Side-chain replacements in a nanobody designed against a PIN-family protein

A helix-borne glutamate, lying among exposed leucines and flanked by arginines, was the most distinctive residue of the chosen site. The target was a putative PIN-family toxin component of a toxin-antitoxin system from a Poribacteria bacterium, and the binder was a nanobody of 119 residues. All structures and changes in binding were computed, and none was measured in the laboratory.

Target sequence: MNEPEQRQQIYRATLDTNVFVRAIIQTDNLANELIRLWRNKYFVLVLPKMVVEELQDVVSRRSFIRKYQYPLTRATHLIDEINQRATIVEIQSSFEFCRDVSDNPLVDCAIQEKVHFLVSYDKDLLDDPELNRNLFEYGVEIIDPLVFLEKLRDAEINTYASNINID

Starting nanobody sequence: QVKLQESGGGLVQPGESLTLSCAVSVRDFWLYIMGWYRQAPGKQREMVASISIFSFTDYLDSVKGRFTVSRDNTKNTVKLQMNSLKPEDTAIYYCNAHSLEYDDNYDYWGQGTQVTVSS

Co-folded model of the target and the binder:
């Protein structure tokens, strides 16, 4: 049966904390569109527990709320959705591939859970050739959110073509 | 620069239908959230319908079920099908394009097209 394999364009992705932070501090941006796509099951969101904890810590800081002027309820609603609907995992081992040790849980999760993409705005992850080479050997690509959006669009186009193209 | 051209407005009787169209001259149209807004005399401009890059739609409550927004990424157009029109729908209707290419979330507007639903 190939419906799950035809839906191989149904990607599994780990999103860096900075994607969620952007979606919280400003509406109607690219990050918010990715969150909407996740809510509508266009991809499977897989996160290490430590990223969820980091997100909650950052967006609940009073100084951060005052700086970016977002309602705390927007942040708590998203975090509740993540806790209820995302695949949240404990890291079993560390590969220690990252220059910044604090990024290792993100990378370790992506490898352990065999995601297709690790999605981040962080150029230290995007532009690290050795890290990218290492993750490629595990079948994981590090991409920015715009590239991920393009992947999701391309997968949707292929799904649509399959559903209506009978002849 | 992004240019938006609305068309399809006019004078109709209550209960009739109109289709508004917006042609958008832009390179990567698929990266724009498109919307229809309206402004009646003496009132603030309000969102009527929006359609995201994956065609998720949102509607003003008073038009839900009567209006349908759609987009064609091969023709760079967005359309608003307006059924069961009421005098309350009389307004200038504006096409809006909201870019996802920029962190600043730029908005672009058309010049508007008049829709008048007579008594």
């Amino acid at each position: 049966m190939n419906e799950p394999e035809q839906r191989q364009q149904i990607y599994r992705a780990t999103l860096d904390t900075n994607v969620f932070v952007r979606a919280i501090i400003q509406t109607d941006n690219l990050a918010n569109e990715l969150i909407r796509l996740w809510r509508n099951k266009y991809f499977v969101l897989v996160l290490p527990k430590m990223v969820v904890e980091e997100l909650q810590d950052v967006v609940s800081r009073r100084s951060f709320i005052r700086k970016y002027q977002y309602p705390l309820t927007r942040a708590t609603h998203l975090i509740d959705e993540i806790n209820q609907r995302a695949t949240i995992v404990e890291i079993q081992s560390s590969f220690e591939f990252c220059r910044d040790v604090s990024d290792n849980p993100l990378v370790d999760c992506a490898i352990q859970e065999k995601v297709h993409f690790l999605v981040s705005y962080d150029k230290d992850l995007l532009d690290d050739p050795e890290l990218n080479r290492n993750l490629f050997e595990y079948g994981v690509e590090i991409i920015d959110p715009l590239v991920f959006l393009e992947k999701l669009r391309d997968a949707e186009i292929n799904t649509y073509a399959s559903n209506i193209n009978i002849d | 620069q992004v240019k938006l051209q609305e068309s399809g407005g006019g004078l109709v009787q209550p209960g009739e239908s109109l289709t508004l169209s917006c042609a958008v001259s832009v390179r990567d149209f698929w990266l724009y959230i498109m919307g229809w807004y309206r402004q009646a005399p003496g009132k603030q401009r309000e969102m009527v319908a929006s359609i995201s890059i994956f065609s998720f739609t949102d509607y003003l409550d008073s038009v839900k079920g009567r209006f349908t927004v759609s987009r064609d990424n091969t023709k760079n157009t967005v359309k608003l099908q307006m059924n069961s029109l009421k005098p309350e729908d009389t307004a200038i209707y504006y096409c809006n394009a909201h870019s996802l290419e920029y962190d600043d979330n730029y908005d672009y507007w058309g010049q508007g097209t008049q829709v008048t639903v007579s008594s």

Residues were numbered sequentially along each chain, without an antibody numbering scheme. The glutamate was target Glu33, and the site combined its helix with a neighbouring loop and a helical stretch around target Leu149. Each trial modified the current lead, initially the starting design, and was compared with it.

Trial 1. From what the model said, Leu31→Pro in CDR1 likely diminished binding. The binder's leucine had rested against target Leu146, whereas proline made no lasting contact. Its short ring probably could not reach this hydrophobic partner. The replacement was dropped.

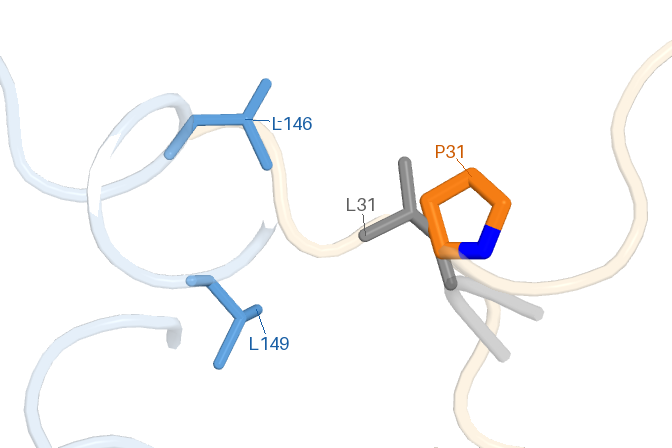
Leu31→Pro near target Leu146 and Leu149, with the old side chain in gray, the new one in orange and target residues in blue. Only one of the repeated predictions is pictured each time, with dashes for its possible hydrogen bonds; the discussion ignores those that don't recur across predictions.

Trial 2. Ser52→Asn with Phe56→Tyr, both in CDR2, appeared in the prediction to impair binding severely. Binder Ser52 had hydrogen-bonded to target Glu33, and binder Phe56 had lain against target Arg36, Leu37, Asn40 and Tyr42. The variant could not be placed reliably on the target. Either the longer amide or the added hydroxyl might have crowded the interface, and the pair was discarded without separating their effects.

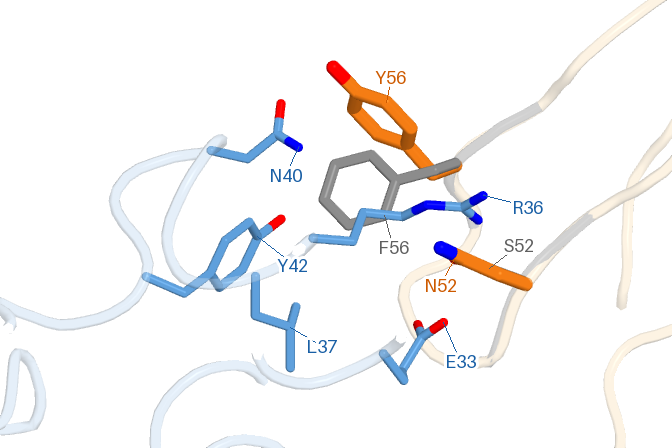
Ser52→Asn and Phe56→Tyr laid onto the earlier design's pose, beside target Glu33, Arg36, Leu37, Asn40 and Tyr42.

Trial 3. The sequence containing Asp58→Ile in CDR2 was predicted to bind much more loosely. The aspartate had formed a salt bridge with target Arg36, and without it no dependable binding pose emerged. Isoleucine offered neither charge nor hydrogen bonding to the arginine, a plausible reason for the loss. Asp58 was retained.

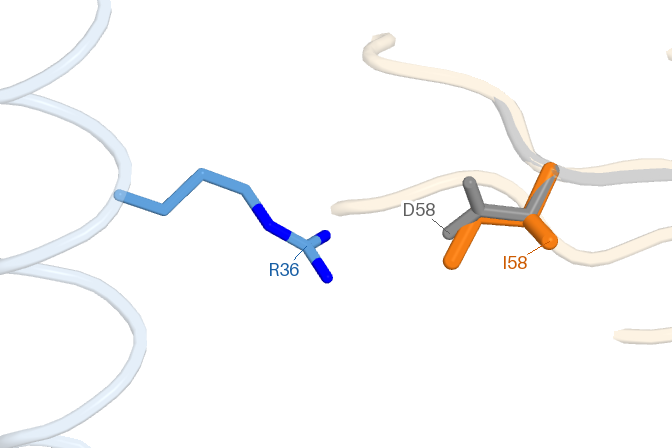
Asp58→Ile laid onto the earlier design's pose, beside target Arg36.

Trial 4. Ile33→Glu in CDR1 with Phe54→Leu in CDR2 greatly destabilized the modelled complex. Binder Ile33 had only grazed target Glu33, while binder Phe54 had contacted target Leu37, Tyr42, Leu152, Arg153 and Glu156. The variant's position on the target was uncertain. Repulsion between the two glutamates and loss of the aromatic ring were both possible causes, and neither replacement was kept.

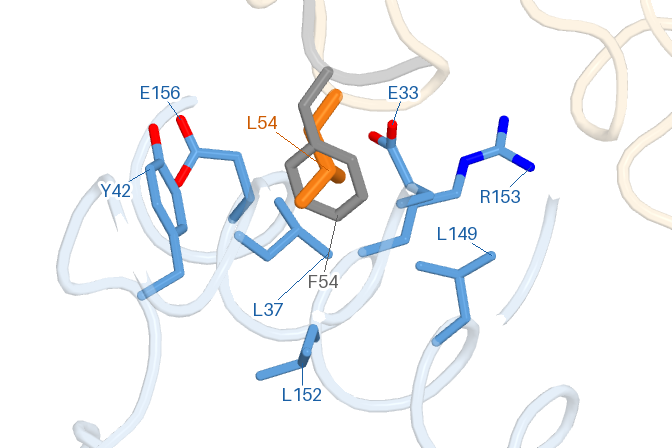
Phe54→Leu among target Glu33, Leu37, Tyr42, Leu149, Leu152, Arg153 and Glu156.

Trial 5. The computed outcome of Phe54→Leu alone was a large loss of binding. Leucine still met target Leu37 and Tyr42, but no longer Leu152, Arg153 or Glu156. Binder Phe56 also lost target Leu37, and the bridge from binder Asp58 to target Arg36 broke. The phenyl ring therefore seemed to span both helical parts of the site and steady the rest of CDR2. This replacement was sufficient for a loss like that in trial 4, and was rejected.

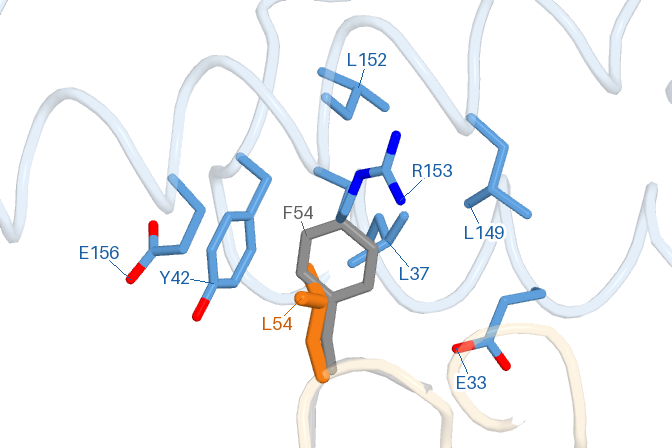
Phe54→Leu alone, with target Glu33, Leu37, Tyr42, Leu149, Leu152, Arg153 and Glu156.

Trial 6. According to the model, Ser52→Leu with Phe54→His likely weakened binding greatly. No trustworthy pose was found. Leucine could not reproduce the serine's hydrogen bond to target Glu33, and histidine brought a smaller, more polar ring to the surface around target Leu37. Either could have been responsible, and both were dropped.

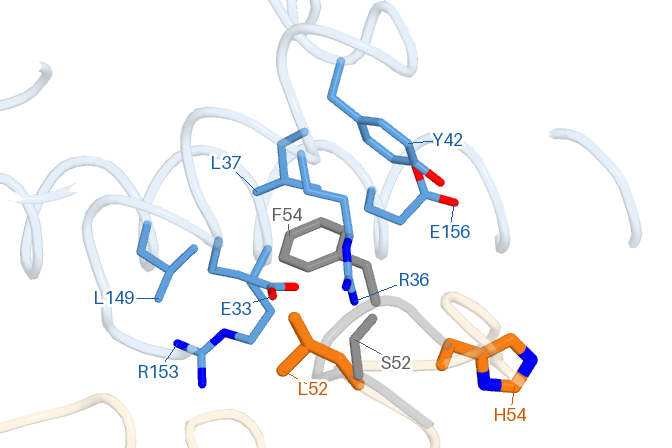
Ser52→Leu and Phe54→His laid onto the earlier design's pose, with target Glu33, Arg36, Leu37, Tyr42, Leu149, Arg153 and Glu156.

Trial 7. Phe54→Asp appeared to impair predicted binding severely. The ring's broad contacts gave way to an unresolved pose, even though target Arg153 was a potential partner for a carboxylate. Together with the leucine result, this suggested that the position needed a large nonpolar surface. Phe54 stayed.

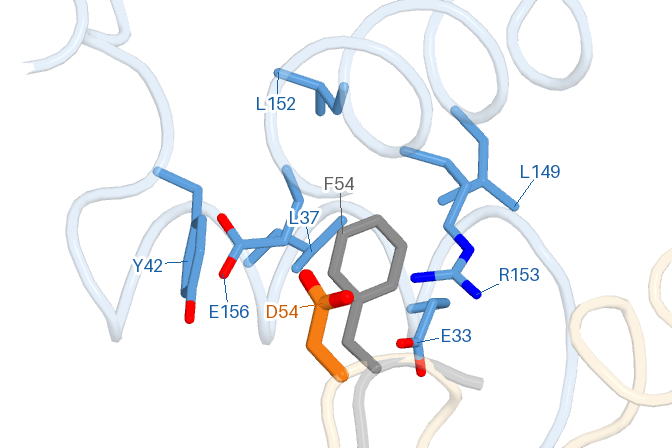
Phe54→Asp among target Glu33, Leu37, Tyr42, Leu149, Leu152, Arg153 and Glu156.

Trial 8. The sequence containing Leu100→Tyr in CDR3 was expected to bind far more loosely. The leucine had nestled against target Asn29, Leu30 and Glu33, whereas the tyrosine variant had no well-defined placement. The long, rigid phenol may have been too bulky for this spot, and it was not kept.

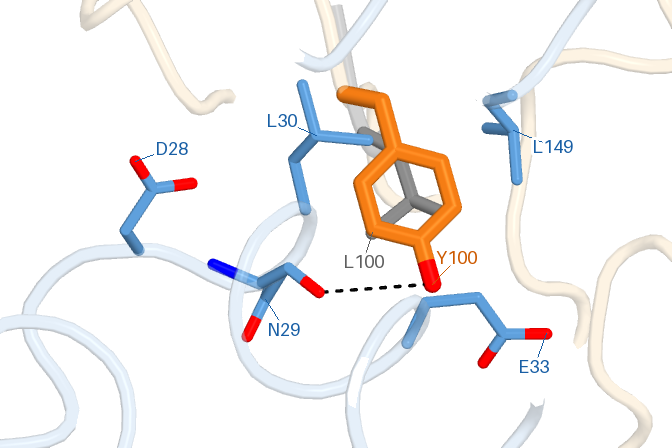
Leu100→Tyr beside target Asp28, Asn29, Leu30, Glu33 and Leu149.

Trial 9. Glu101→Arg with Tyr106→Ile, both in CDR3, stabilized the predicted complex. Neither original residue had engaged the target consistently. Arg101 now brushed target Leu146, while Ile106 remained out of contact. Reversing a charge near an acidic part of the target might have helped, but the contacts explained little and neither replacement could be credited alone. Both entered the current lead.

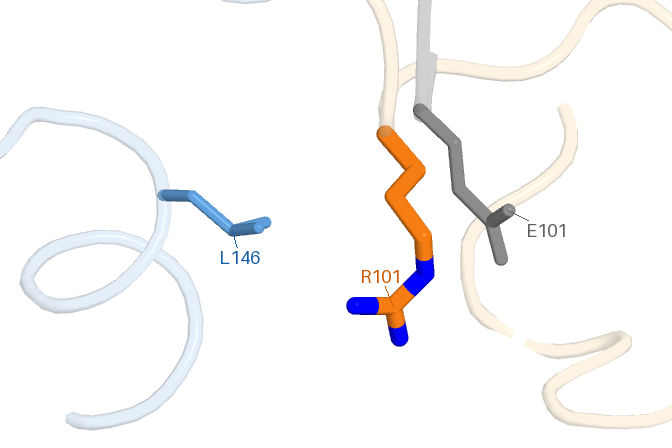
Glu101→Arg near target Leu146.

Trial 10. The modelled outcome of Asn105→Gly in CDR3 was no real change in binding. The asparagine had only skimmed target Gln26 and Asp28, and glycine made no steady contact, so those peripheral touches probably contributed little. The current lead kept Asn105.

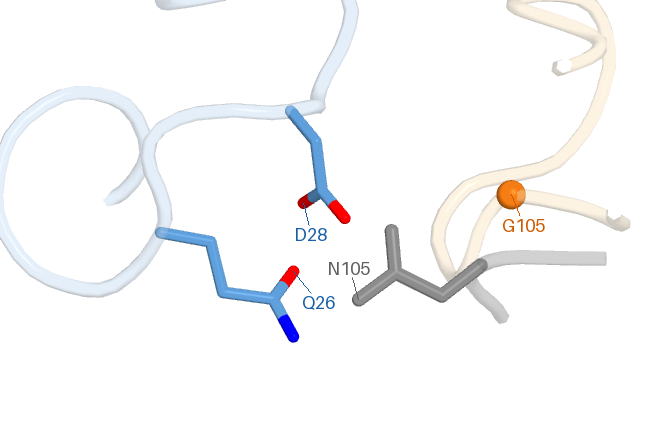
Asn105→Gly near target Gln26 and Asp28.

Trial 11. From what the model indicated, Leu31→Lys likely diminished binding sharply. Lysine exchanged the contact with target Leu146 for a salt bridge to target Glu150, and binder Trp30 lost its contact with target Leu149. The exposed ion pair apparently did not repay the lost hydrophobic packing. As in trial 1, leucine was retained.

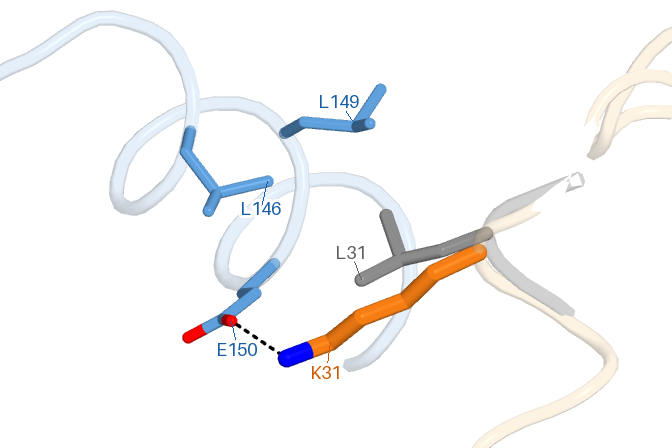
Leu31→Lys with target Leu146, Leu149 and Glu150.

Trial 12. Ile53→Pro in CDR2 appeared to improve computed binding. Isoleucine had pressed against target Glu33 and Leu149, while proline only just reached Glu33. However, binder Phe54 gained packing with both residues and a backbone hydrogen bond to Glu33. Contacts from binder Leu31, Phe54 and Phe56 to target Leu146, Glu156 and Tyr42, respectively, were lost. Proline may have shaped the loop and freed room for the neighbouring ring to settle. It was carried into the current lead.

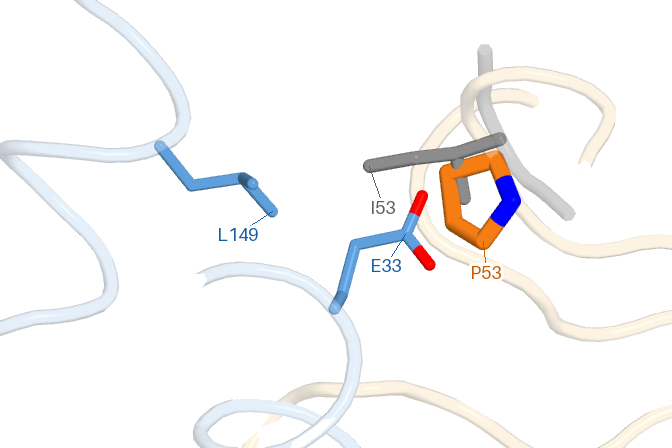
Ile53→Pro beside target Glu33 and Leu149.

Trial 13. The sequence containing Trp30→Asp in CDR1 and Tyr102→Met in CDR3 was predicted to bind more loosely. Tryptophan had covered target Leu149, Glu150 and Arg153, whereas aspartate kept only Arg153, adding a salt bridge to it. Tyrosine had lightly touched target Leu30, Tyr121, Asp144 and Leu146, while methionine packed against target Asp28 and Tyr121. Binder Leu31 regained target Leu146, and binder Leu100 reached target Leu149. Loss of the broad indole surface may have outweighed these gains, although it was not tested alone. The pair was discarded.

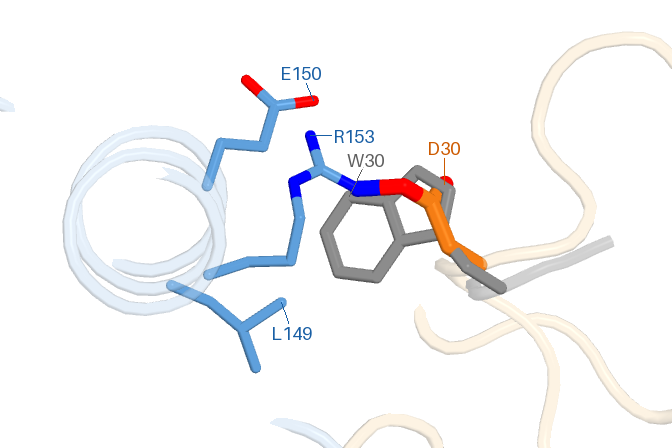
Trp30→Asp with target Leu149, Glu150 and Arg153.

Trial 14. Pro53→Lys with Tyr102→Thr strongly destabilized the modelled complex. Both original residues had made only light contacts, proline with target Glu33 and tyrosine around target Leu30 and Leu146, yet the variant could not be positioned with confidence. Losing proline's constraint on the loop was one possible cause, but a contribution from threonine could not be excluded. Neither was adopted.

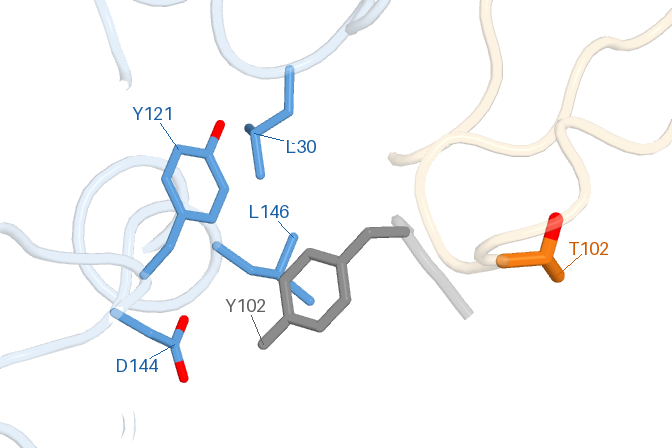
Tyr102→Thr laid onto the earlier design's pose, near target Leu30, Tyr121, Asp144 and Leu146.

Trial 15. The predicted outcome of Ser99→Asp in CDR3 was a gain in binding. Neither side chain made a persistent target contact. Elsewhere, binder Leu31 returned to target Leu146, binder Pro53 packed against target Glu33, and binder His98 hydrogen-bonded to the backbone of target Asp28, while binder Phe54 lost target Tyr42. The effect was presumably indirect, perhaps through the conformation of CDR3. The replacement was kept.

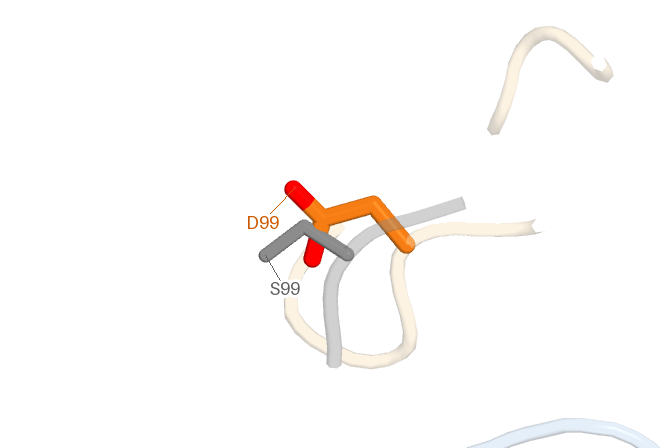
Ser99→Asp, with no target residue close enough to be drawn.

The best design overall came from trial 15 and carried Ile53→Pro, Ser99→Asp, Glu101→Arg and Tyr106→Ile. Its interface was modelled with confidence, and it was predicted to bind far better than the starting design.

Final nanobody sequence: QVKLQESGGGLVQPGESLTLSCAVSVRDFWLYIMGWYRQAPGKQREMVASISPFSFTDYLDSVKGRFTVSRDNTKNTVKLQMNSLKPEDTAIYYCNAHDLRYDDNIDYWGQGTQVTVSS

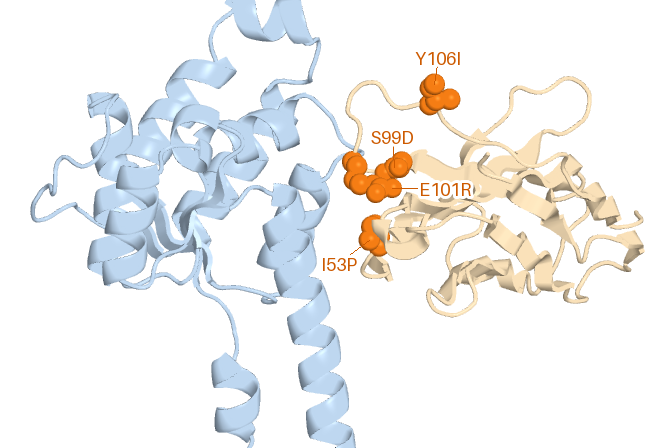
The final complex, with the target in pale blue, the binder in pale orange and the side chains that differ from the start as orange spheres.

The predictions favored a binder that surrounded target Glu33 with hydrogen bonds and close packing while covering the nearby leucines. In CDR2, this meant a phenylalanine at binder position 54 spanning target Leu37, Leu149 and Leu152, preceded by proline. Ser52 supplied a hydroxyl for target Glu33, and Phe56 lay across target Arg36 to Tyr42, although neither was varied alone. Aspartate was preferred to isoleucine at binder position 58, even though its initial salt bridge was not among the final contacts.

In the other loops, the favored design set Trp30 over target Leu149, Glu150 and Arg153, Leu31 and Arg101 against target Leu146, and Leu100 against target Asn29, Leu30 and Glu33. Binder His98 and Asp103 provided polar links to the backbone of target Asp28 and to target Arg22, respectively. The predictions argued against a smaller or charged side chain at binder position 54, a bulky ring at 100, proline or lysine at 31, and trading hydrophobic coverage for an exposed salt bridge.